# Nanobody swaps at the YjcQ interface

The target was the YjcQ protein from Bacillota, and the sequence used may represent a single domain of it. The site combined helices, strands and loops, with acidic side chains lying near aromatic and aliphatic ones.

Target sequence: MKLISLSEKLLKYMVTEYKKTGKEVFTFEKIQNELPEIEEHFLNKSLFKLKSDGLIKIFEADNIAYTSTLLPQAIIHVEENTLLKKGYTAIKEIKSLLV

Starting nanobody (VHH): QVQLVETGGGLVQPGGSLRLSCTASGFTFSGFRMRWVRQAPGKGLEWLSGITSSGRVTTYADSVKGRFTISRDNAKNTLYLQMNSLQPDDTAVYFCAARKFFYDSSGYPTNLQEYWGQGTQVTVSS

Folding the sequences together gives this model.
């Protein structure tokens, strides 16, 4: 799985958990336990990519992401991507009906 | 009693190699992230490398990346630093440190538990 795809999967997981629980802060260990399929090295890289994209804050020591905090723009980012996918699908279906 | 004991320091020629060990007792070693830090004569502490409790994520300062390798053996309660291509400016006292953060139910850090070793001298000289 590529880093970009993994970062998007990770962000969607965190936003989904936030909507369920109201908790915007995630420890590295909690994410590992909930997403055991993500290799630990790639998890760390993906979290730093999300920080670089301005979507989370990281409490870091020794270049390891101990905790991650969702920023409001992360929720908007995930919701806008969902709306764009639905809008594109709807436009495509309308165009096929007109032809 | 908590102890971290570094061994394996000594005198080595430029270009040489050393392997440092840090043996832990008195706490659950496998629950702690570990790091190596050094202090050159007359200078402050310099962080070198960190490793997760499982040992699967390693990180390095640019000054040692490619020359130093951190590893751990949780069954032996031991942390390692393999040092290759040593240069005179690697001369320092080398310390291992263990750290663990504690979190509240919301995931916010509330406490830090940190232990330090006594250090081992590494001297790189012609």
């Amino acid at each position: 799985m590529k880093l970009i795809s993994l970062s998007e999967k990770l962000l969607k997981y965190m936003v989904t958990e936030y909507k369920k629980t109201g908790k915007e802060v995630f420890t590295f260990e909690k994410i590992q336990n909930e997403l055991p399929e993500i290799e630990e090295h790639f998890l760390n890289k993906s979290l730093f990519k999300l920080k670089s994209d301005g979507l989370i804050k990281i409490f870091e020591a020794d270049n390891i992401a101990y905790t991650s905090t969702l920023l409001p723009q992360a929720i908007i980012h995930v919701e806008e991507n969902t709306l764009l996918k639905k809008g594109y699908t709807a436009i495509k279906e309308i165009k096929s009906l007109l032809v | 009693q908590v102890q971290l004991v570094e061994t394996g320091g000594g005198l080595v020629q430029p270009g040489g190699s050393l392997r440092l060990s840090c043996t832990a007792s008195g706490f659950t070693f496998s629950g702690f992230r570990m790091r190596w830090v050094r202090q050159a004569p007359g200078k402050g502490l310099e962080w070198l490398s960190g490793i997760t409790s499982s040992g699967r994520v390693t990180t390095y300062a640019d000054s040692v990346k490619g020359r130093f390798t951190i590893s751990r053996d949780n069954a032996k309660n031991t942390l390692y630093l393999q040092m290759n291509s040593l240069q005179p400016d690697d001369t320092a006292v080398y310390f291992c440190a263990a750290r663990k953060f504690f979190y509240d139910s919301s995931g916010y850090p509330t406490n830090l538990q940190e232990y330090w070793g006594q250090g081992t001298q590494v001297t790189v000289s012609s």

The structures were computed rather than measured, so every effect on binding is a prediction too. Numbering is sequential along each chain and follows no antibody scheme.

At the start, the binder's CDR2 lay against the target helix bearing Glu40 and Asn44. Binder residues Arg35, Trp47, Thr59 and Arg99 surrounded the target's loop residue Asp62, while CDR3 also covered the target's strand residues Val25, Thr27, Phe59, Tyr66 and Thr67. Each trial was built on, and compared with, the best design up to that point, called the parent.

## 1. Arg33Ser and Val57Leu

Arg33Ser in CDR1 and Val57Leu in CDR2 were together predicted to strengthen binding, and both were carried forward. Arg33 had formed a salt bridge with target Glu29 and leaned on Tyr66, whereas serine simply hydrogen-bonded to Tyr66. Leucine, a carbon longer than valine, kept the contacts with target Glu40 and Asn44 and extended to Phe28, His41 and Ile64. Elsewhere, binder Phe101 reached target Ala61, while binder Thr52 and Ser54 lost their hydrogen bonds to target Glu40. Fuller packing may have outweighed the lost polar contacts, but the trial did not separate the swaps.

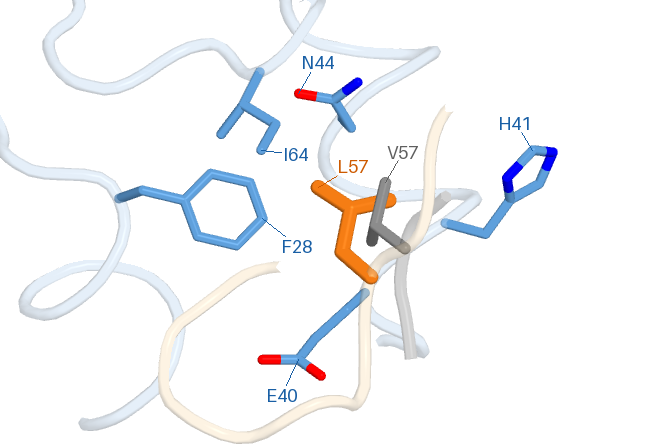
Val57Leu with target Phe28, Glu40, His41, Asn44 and Ile64, showing the old side chain in gray, the new one in orange and target residues in blue. In every panel, a dashed line is a polar contact in that particular model; the text counts only contacts that most of the models share.

## 2. Leu57Val and Ser105Asp

Combining the reversal Leu57Val with Ser105Asp in CDR3 gave a design expected to be a weaker binder, so the parent stood. Valine still met target Phe28, Glu40 and Asn44 but fell short of His41 and Ile64. The backbone of Ser105 had hydrogen-bonded to target Lys23, which Asp105 only grazed. Either loss could have contributed.

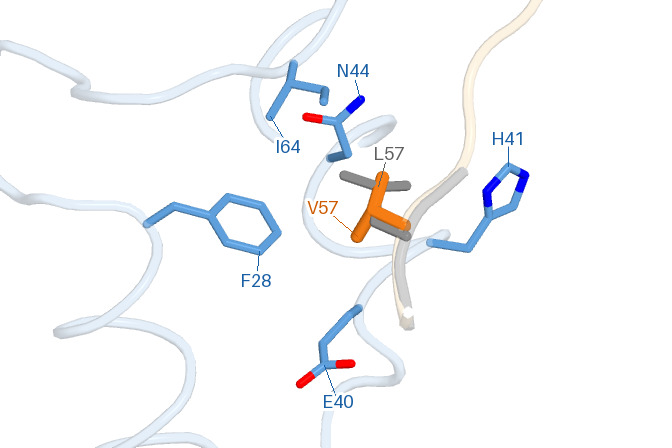
Leu57Val among target Phe28, Glu40, His41, Asn44 and Ile64.

## 3. Arg35Lys

Arg35Lys in CDR1 left predicted binding about the same and was not adopted. Both side chains rested against target Asp62, suggesting that either long, positively charged residue suited this acidic neighbor.

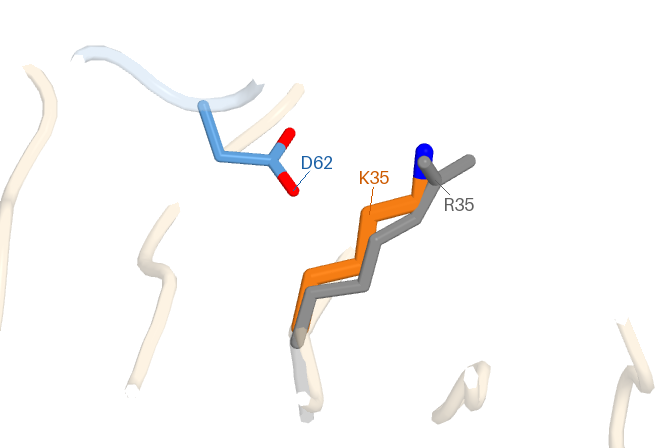
Arg35Lys beside target Asp62.

## 4. Ser54Val

The CDR2 swap Ser54Val was computed to be roughly neutral, and serine stayed. It had only brushed target Glu40, and valine found no lasting partner. Binder Thr58 gained a hydrogen bond to target His41, while binder Tyr103 lost contact with target Thr27. Position 54 appeared to contribute little in this parent.

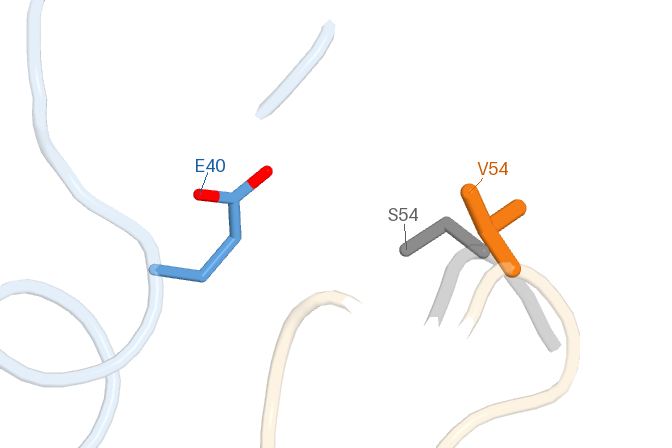
Ser54Val near target Glu40.

## 5. Gly107Asp

With Gly107Asp in CDR3, the design was predicted to bind better and became the parent. Glycine, lacking a side chain, had made only glancing contact with target Val25, Thr27 and Thr67. Aspartate settled against Val25 and Thr27, plausibly filling unused space over the strand. Its negative charge may also have suited the nearby target Lys30, although no salt bridge was evident at this stage.

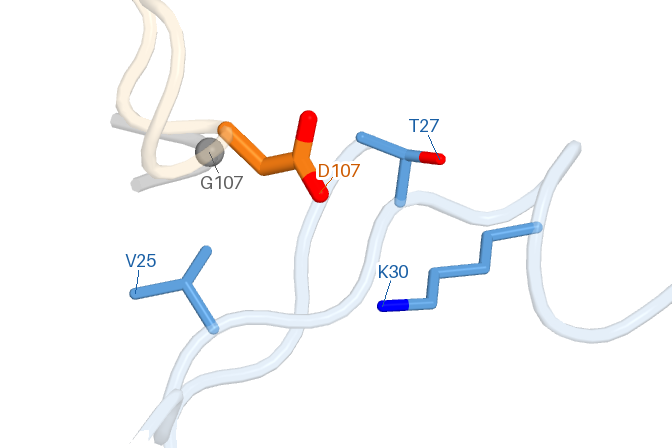
Gly107Asp with target Val25, Thr27 and Lys30.

## 6. Tyr103His

Tyr103His in CDR3 was computed to be unfavorable and was dropped. Tyrosine had lain across target Thr27 and Thr67. Histidine kept the Thr27 contact but hydrogen-bonded to Thr67, which binder Pro109 now touched as well. The new hydrogen bond apparently did not compensate for the packing of the larger ring.

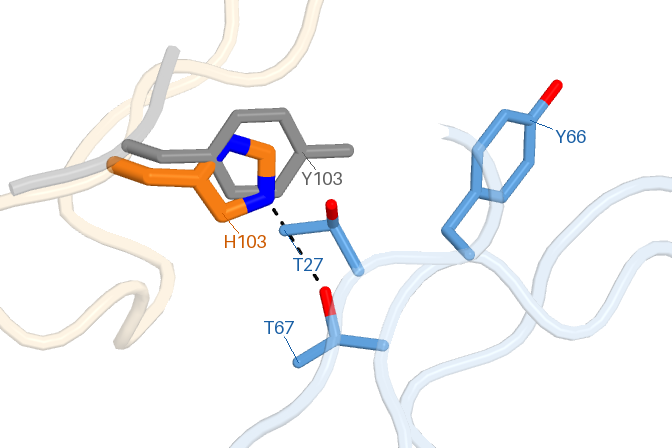
Tyr103His with target Thr27, Tyr66 and Thr67.

## 7. Pro109Lys

By the model, Pro109Lys in CDR3 made the design far less likely to bind, and the parent was retained. Proline had sat against target Phe59, while lysine made no stable contact. Binder Thr58 lost its backbone hydrogen bond to target His41, and binder Phe101 and Tyr103 came away from target Ala61 and Thr67, respectively. New hydrogen bonds from binder Ser54 and the Leu57 backbone to target Glu40 did not make up for this, nor did added packing between binder Ser33 and target Tyr66. Such widespread changes suggested that the rigid proline helped position CDR3 as well as supplying a nonpolar contact.

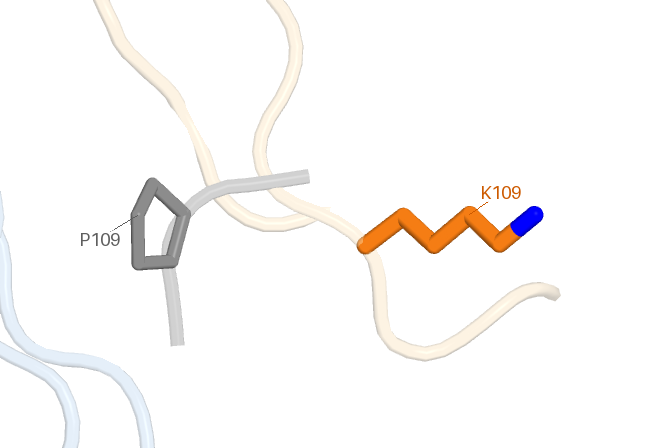
Pro109Lys with the old binder laid onto the new pose and no target residue close enough to draw.

## 8. Leu57Asn

Leu57Asn in CDR2 was predicted to weaken binding, so leucine remained. Asparagine held on to target Glu40, His41 and Asn44 and added a hydrogen bond to His41, but lost the nonpolar Ile64. Binder Thr52 and Ser54 regained hydrogen bonds to target Glu40. Meanwhile, binder Trp47 parted from target Asn63, and the backbone hydrogen bonds from binder Thr58 to target His41 and binder Ser105 to target Lys23 disappeared. A polar amide of similar size seemed a poor substitute for leucine's hydrophobic tip.

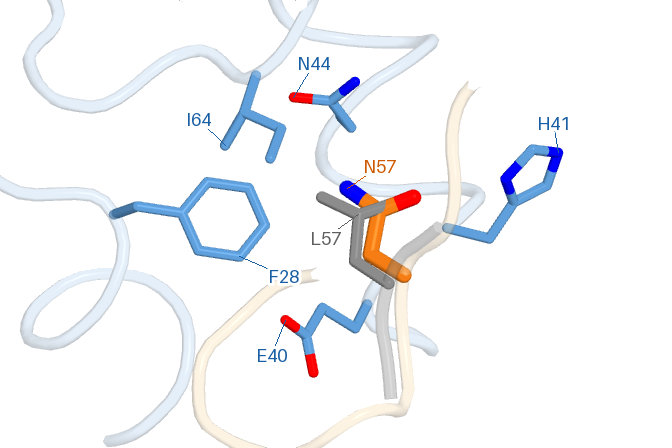
Leu57Asn among target Phe28, Glu40, His41, Asn44 and Ile64.

## 9. Leu57Ile

The Leu57Ile variant was expected to be a much weaker binder and was set aside. In this parent, leucine contacted target Glu40, His41, Asn44 and Ile64, whereas isoleucine met only Phe28 and Glu40. The two are equal in size and similarly hydrophobic, but isoleucine branches closer to the backbone, so shape was the likely cause.

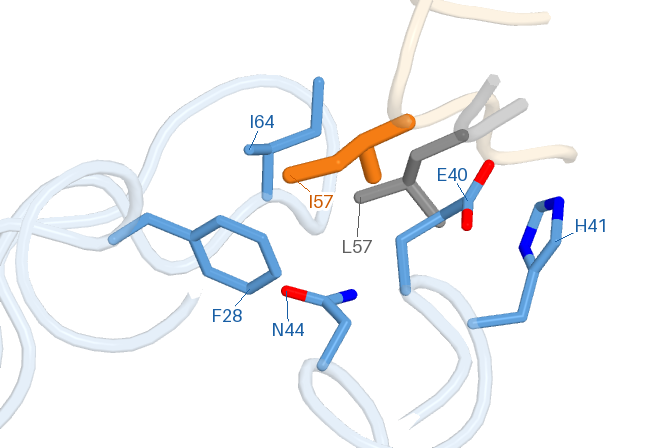
Leu57Ile with target Phe28, Glu40, His41, Asn44 and Ile64.

## 10. Arg99Tyr

Arg99Tyr in CDR3 was computed to be favorable and entered the parent. Arginine had touched target Ala61 and formed a salt bridge with Asp62. Tyrosine fitted against Ala61, Asp62 and Tyr66, hydrogen-bonding to both Asp62 and Tyr66. A ring with a polar tip apparently offered more than the charge it replaced, perhaps because binder Arg35 already supplied a positive charge near target Asp62.

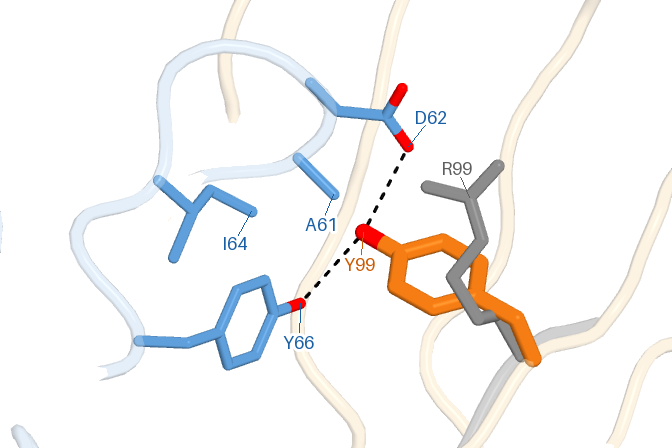
Arg99Tyr with target Ala61, Asp62, Ile64 and Tyr66.

## 11. Thr58Ala

Predicted binding was essentially unchanged by Thr58Ala in CDR2, which was not kept. Threonine had hydrogen-bonded to target His41 through both backbone and side chain, while alanine had no persistent contact. Those bonds may have been worth little overall, as often happens when water can replace them.

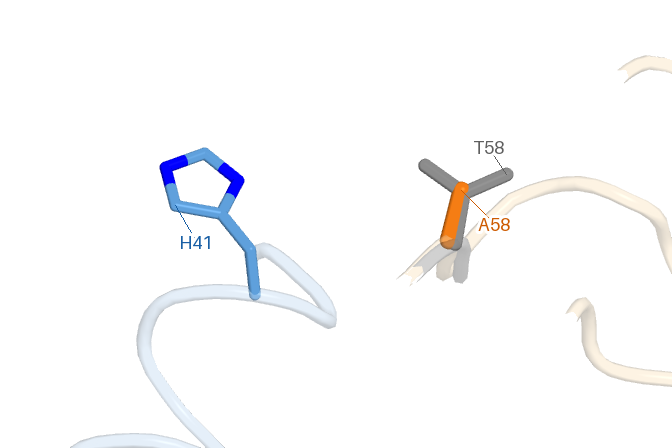
Thr58Ala near target His41.

## 12. Leu57Trp

With Leu57Trp, the design was predicted to bind far worse, and the parent stood. Tryptophan retained contact with target Glu40, His41, Asn44 and Ile64 but missed Phe28, which leucine reached in this parent. Binder Thr52 also lost its contact with target Ile64. The bulky indole probably fitted the space poorly and disturbed its neighbor.

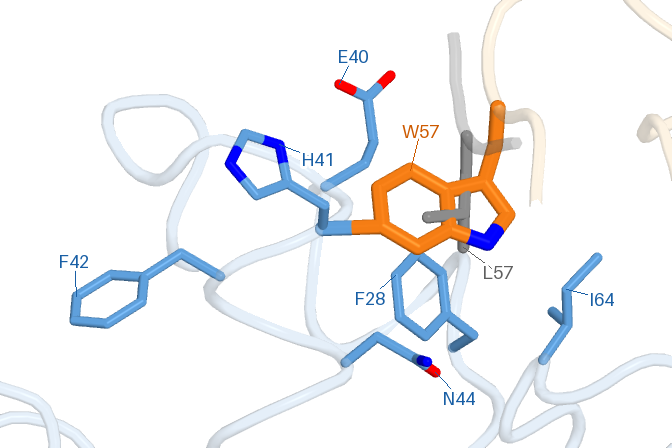
Leu57Trp among target Phe28, Glu40, His41, Phe42, Asn44 and Ile64.

## 13. Met34Arg

Met34Arg in CDR1 left the design about as likely to bind, by the model, and was not carried forward. Both residues merely skimmed target Asp62, so the added charge found no salt bridge there. Binder Tyr108 lost its packing against target Glu24 at no evident cost.

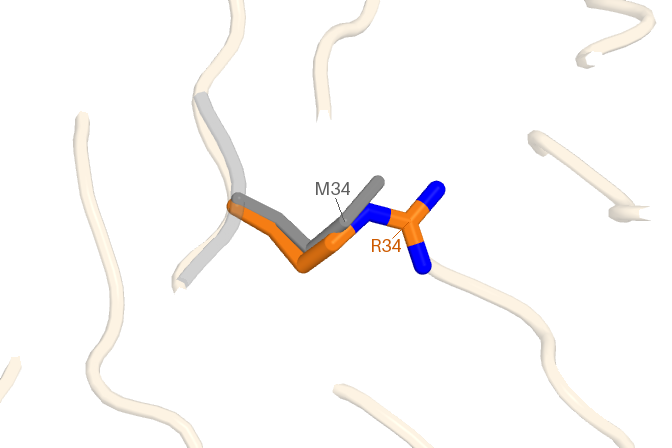
Met34Arg, with no target residue near enough to be drawn.

## 14. Tyr99Phe and Phe101Asn

The CDR3 pair Tyr99Phe and Phe101Asn was predicted to weaken binding greatly and was discarded. The variant could not be placed reliably on the target, leaving its contacts unknown. Phenylalanine at 99 lacked the hydroxyl available for hydrogen bonds to target Asp62 and Tyr66, and asparagine at 101 lacked the ring that had covered target Phe59, Ala61 and Tyr66. Either or both could have been responsible.

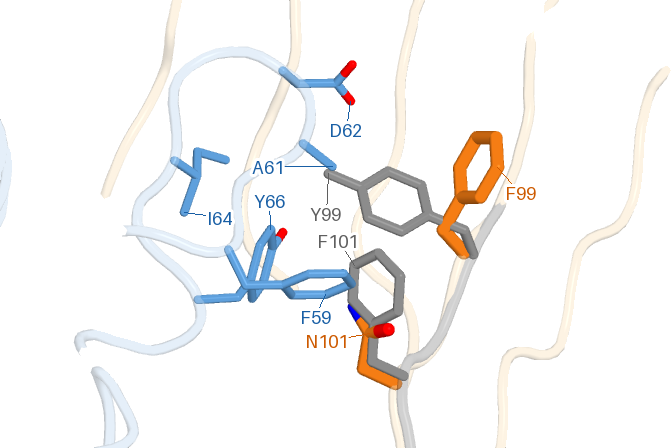
Tyr99Phe and Phe101Asn laid onto the parent's pose, with target Phe59, Ala61, Asp62, Ile64 and Tyr66.

## 15. Thr59Arg

Thr59Arg in CDR2 was expected to give a weaker binder, so threonine stayed. It had hydrogen-bonded to the backbone of target Asp62 and rested on Asn63. Arginine bonded to the Asn63 backbone instead and touched both Asn63 and Ile64. The short side chain's hold on Asp62 may have mattered more than the added reach.

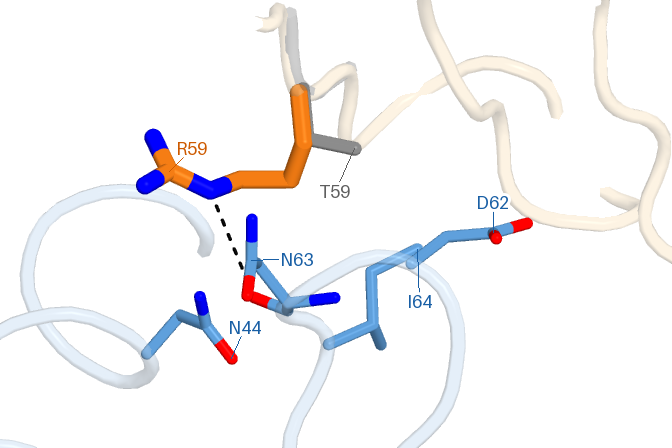
Thr59Arg with target Asn44, Asp62, Asn63 and Ile64.

## 16. Ser106Asn

Ser106Asn in CDR3 made no appreciable difference to computed binding and was left out. Serine had faint contact with target Val25, and asparagine had similarly faint contact with Lys23 and Val25, consistent with a position on the rim of the interface.

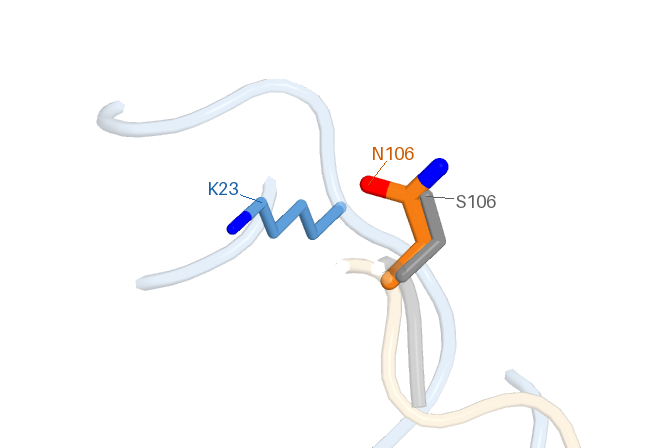
Ser106Asn near target Lys23.

## 17. Thr52His and Tyr103Glu

Together, Thr52His in CDR2 and Tyr103Glu in CDR3 were computed to be highly unfavorable, and neither was kept. In the parent, Thr52 lay against target Ile64 and Tyr103 against target Thr67. No dependable arrangement of the variant complex emerged, so its contacts could not explain the result. Crowding by histidine and loss of the tyrosine ring were both possible causes.

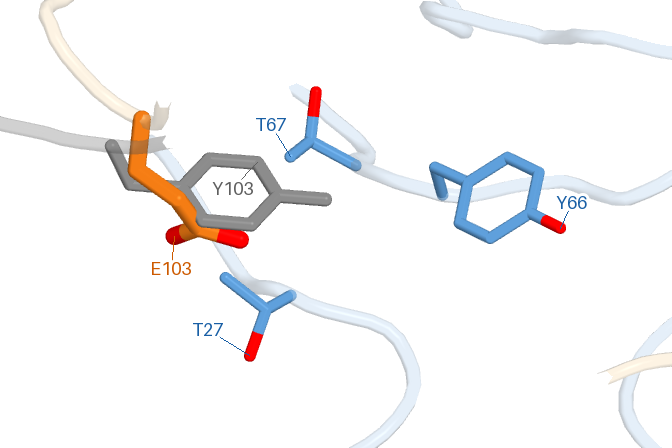
Tyr103Glu laid onto the parent's pose, with target Thr27, Tyr66 and Thr67.

## The resulting design

The best design was the one from trial 10, carrying Arg33Ser, Val57Leu, Arg99Tyr and Gly107Asp. It was predicted to bind far better than the starting nanobody. Its interface was modeled with confidence and included a salt bridge between binder Asp107 and target Lys30.

Final sequence: QVQLVETGGGLVQPGGSLRLSCTASGFTFSGFSMRWVRQAPGKGLEWLSGITSSGRLTTYADSVKGRFTISRDNAKNTLYLQMNSLQPDDTAVYFCAAYKFFYDSSDYPTNLQEYWGQGTQVTVSS

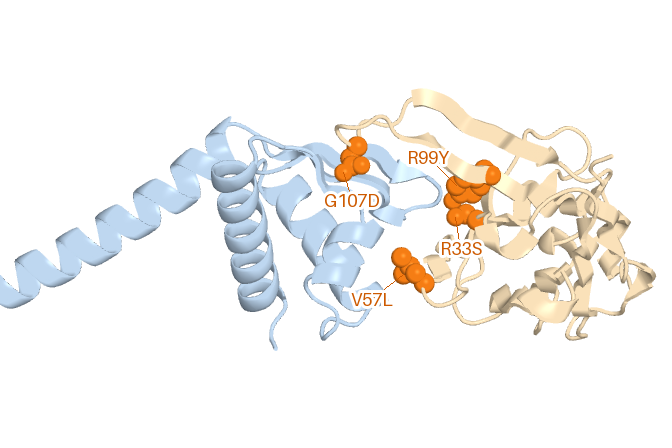
The whole final complex, with the target in pale blue, the binder in pale orange and side chains that differ from the start as orange spheres.

## What the predictions favored

Against target Phe28, Glu40, His41, Asn44 and Ile64, the predictions favored leucine at binder position 57. Shape seemed to matter at least as much as hydrophobicity, since isoleucine and tryptophan were predicted to cost more than asparagine. Around target Asp62, they favored tyrosine over arginine at binder position 99 and threonine over arginine at 59, with either arginine or lysine at 35. Binder Trp47 also held target Asp62, and binder Arg56 paired with target Glu40, though neither was varied.

Over the target's strands, the preferred binder residues were tyrosine at 103, aspartate at 107 and proline at 109. Binder Ser33 and Phe101 both met target Tyr66, but their contributions were never isolated. The swaps tried at binder positions 34, 54, 58 and 106 made little predicted difference.

The predictions argued against reshaping binder Leu57, replacing Pro109 with a flexible, charged residue, shrinking the CDR3 aromatics, or trading close nonpolar packing for extra hydrogen bonds.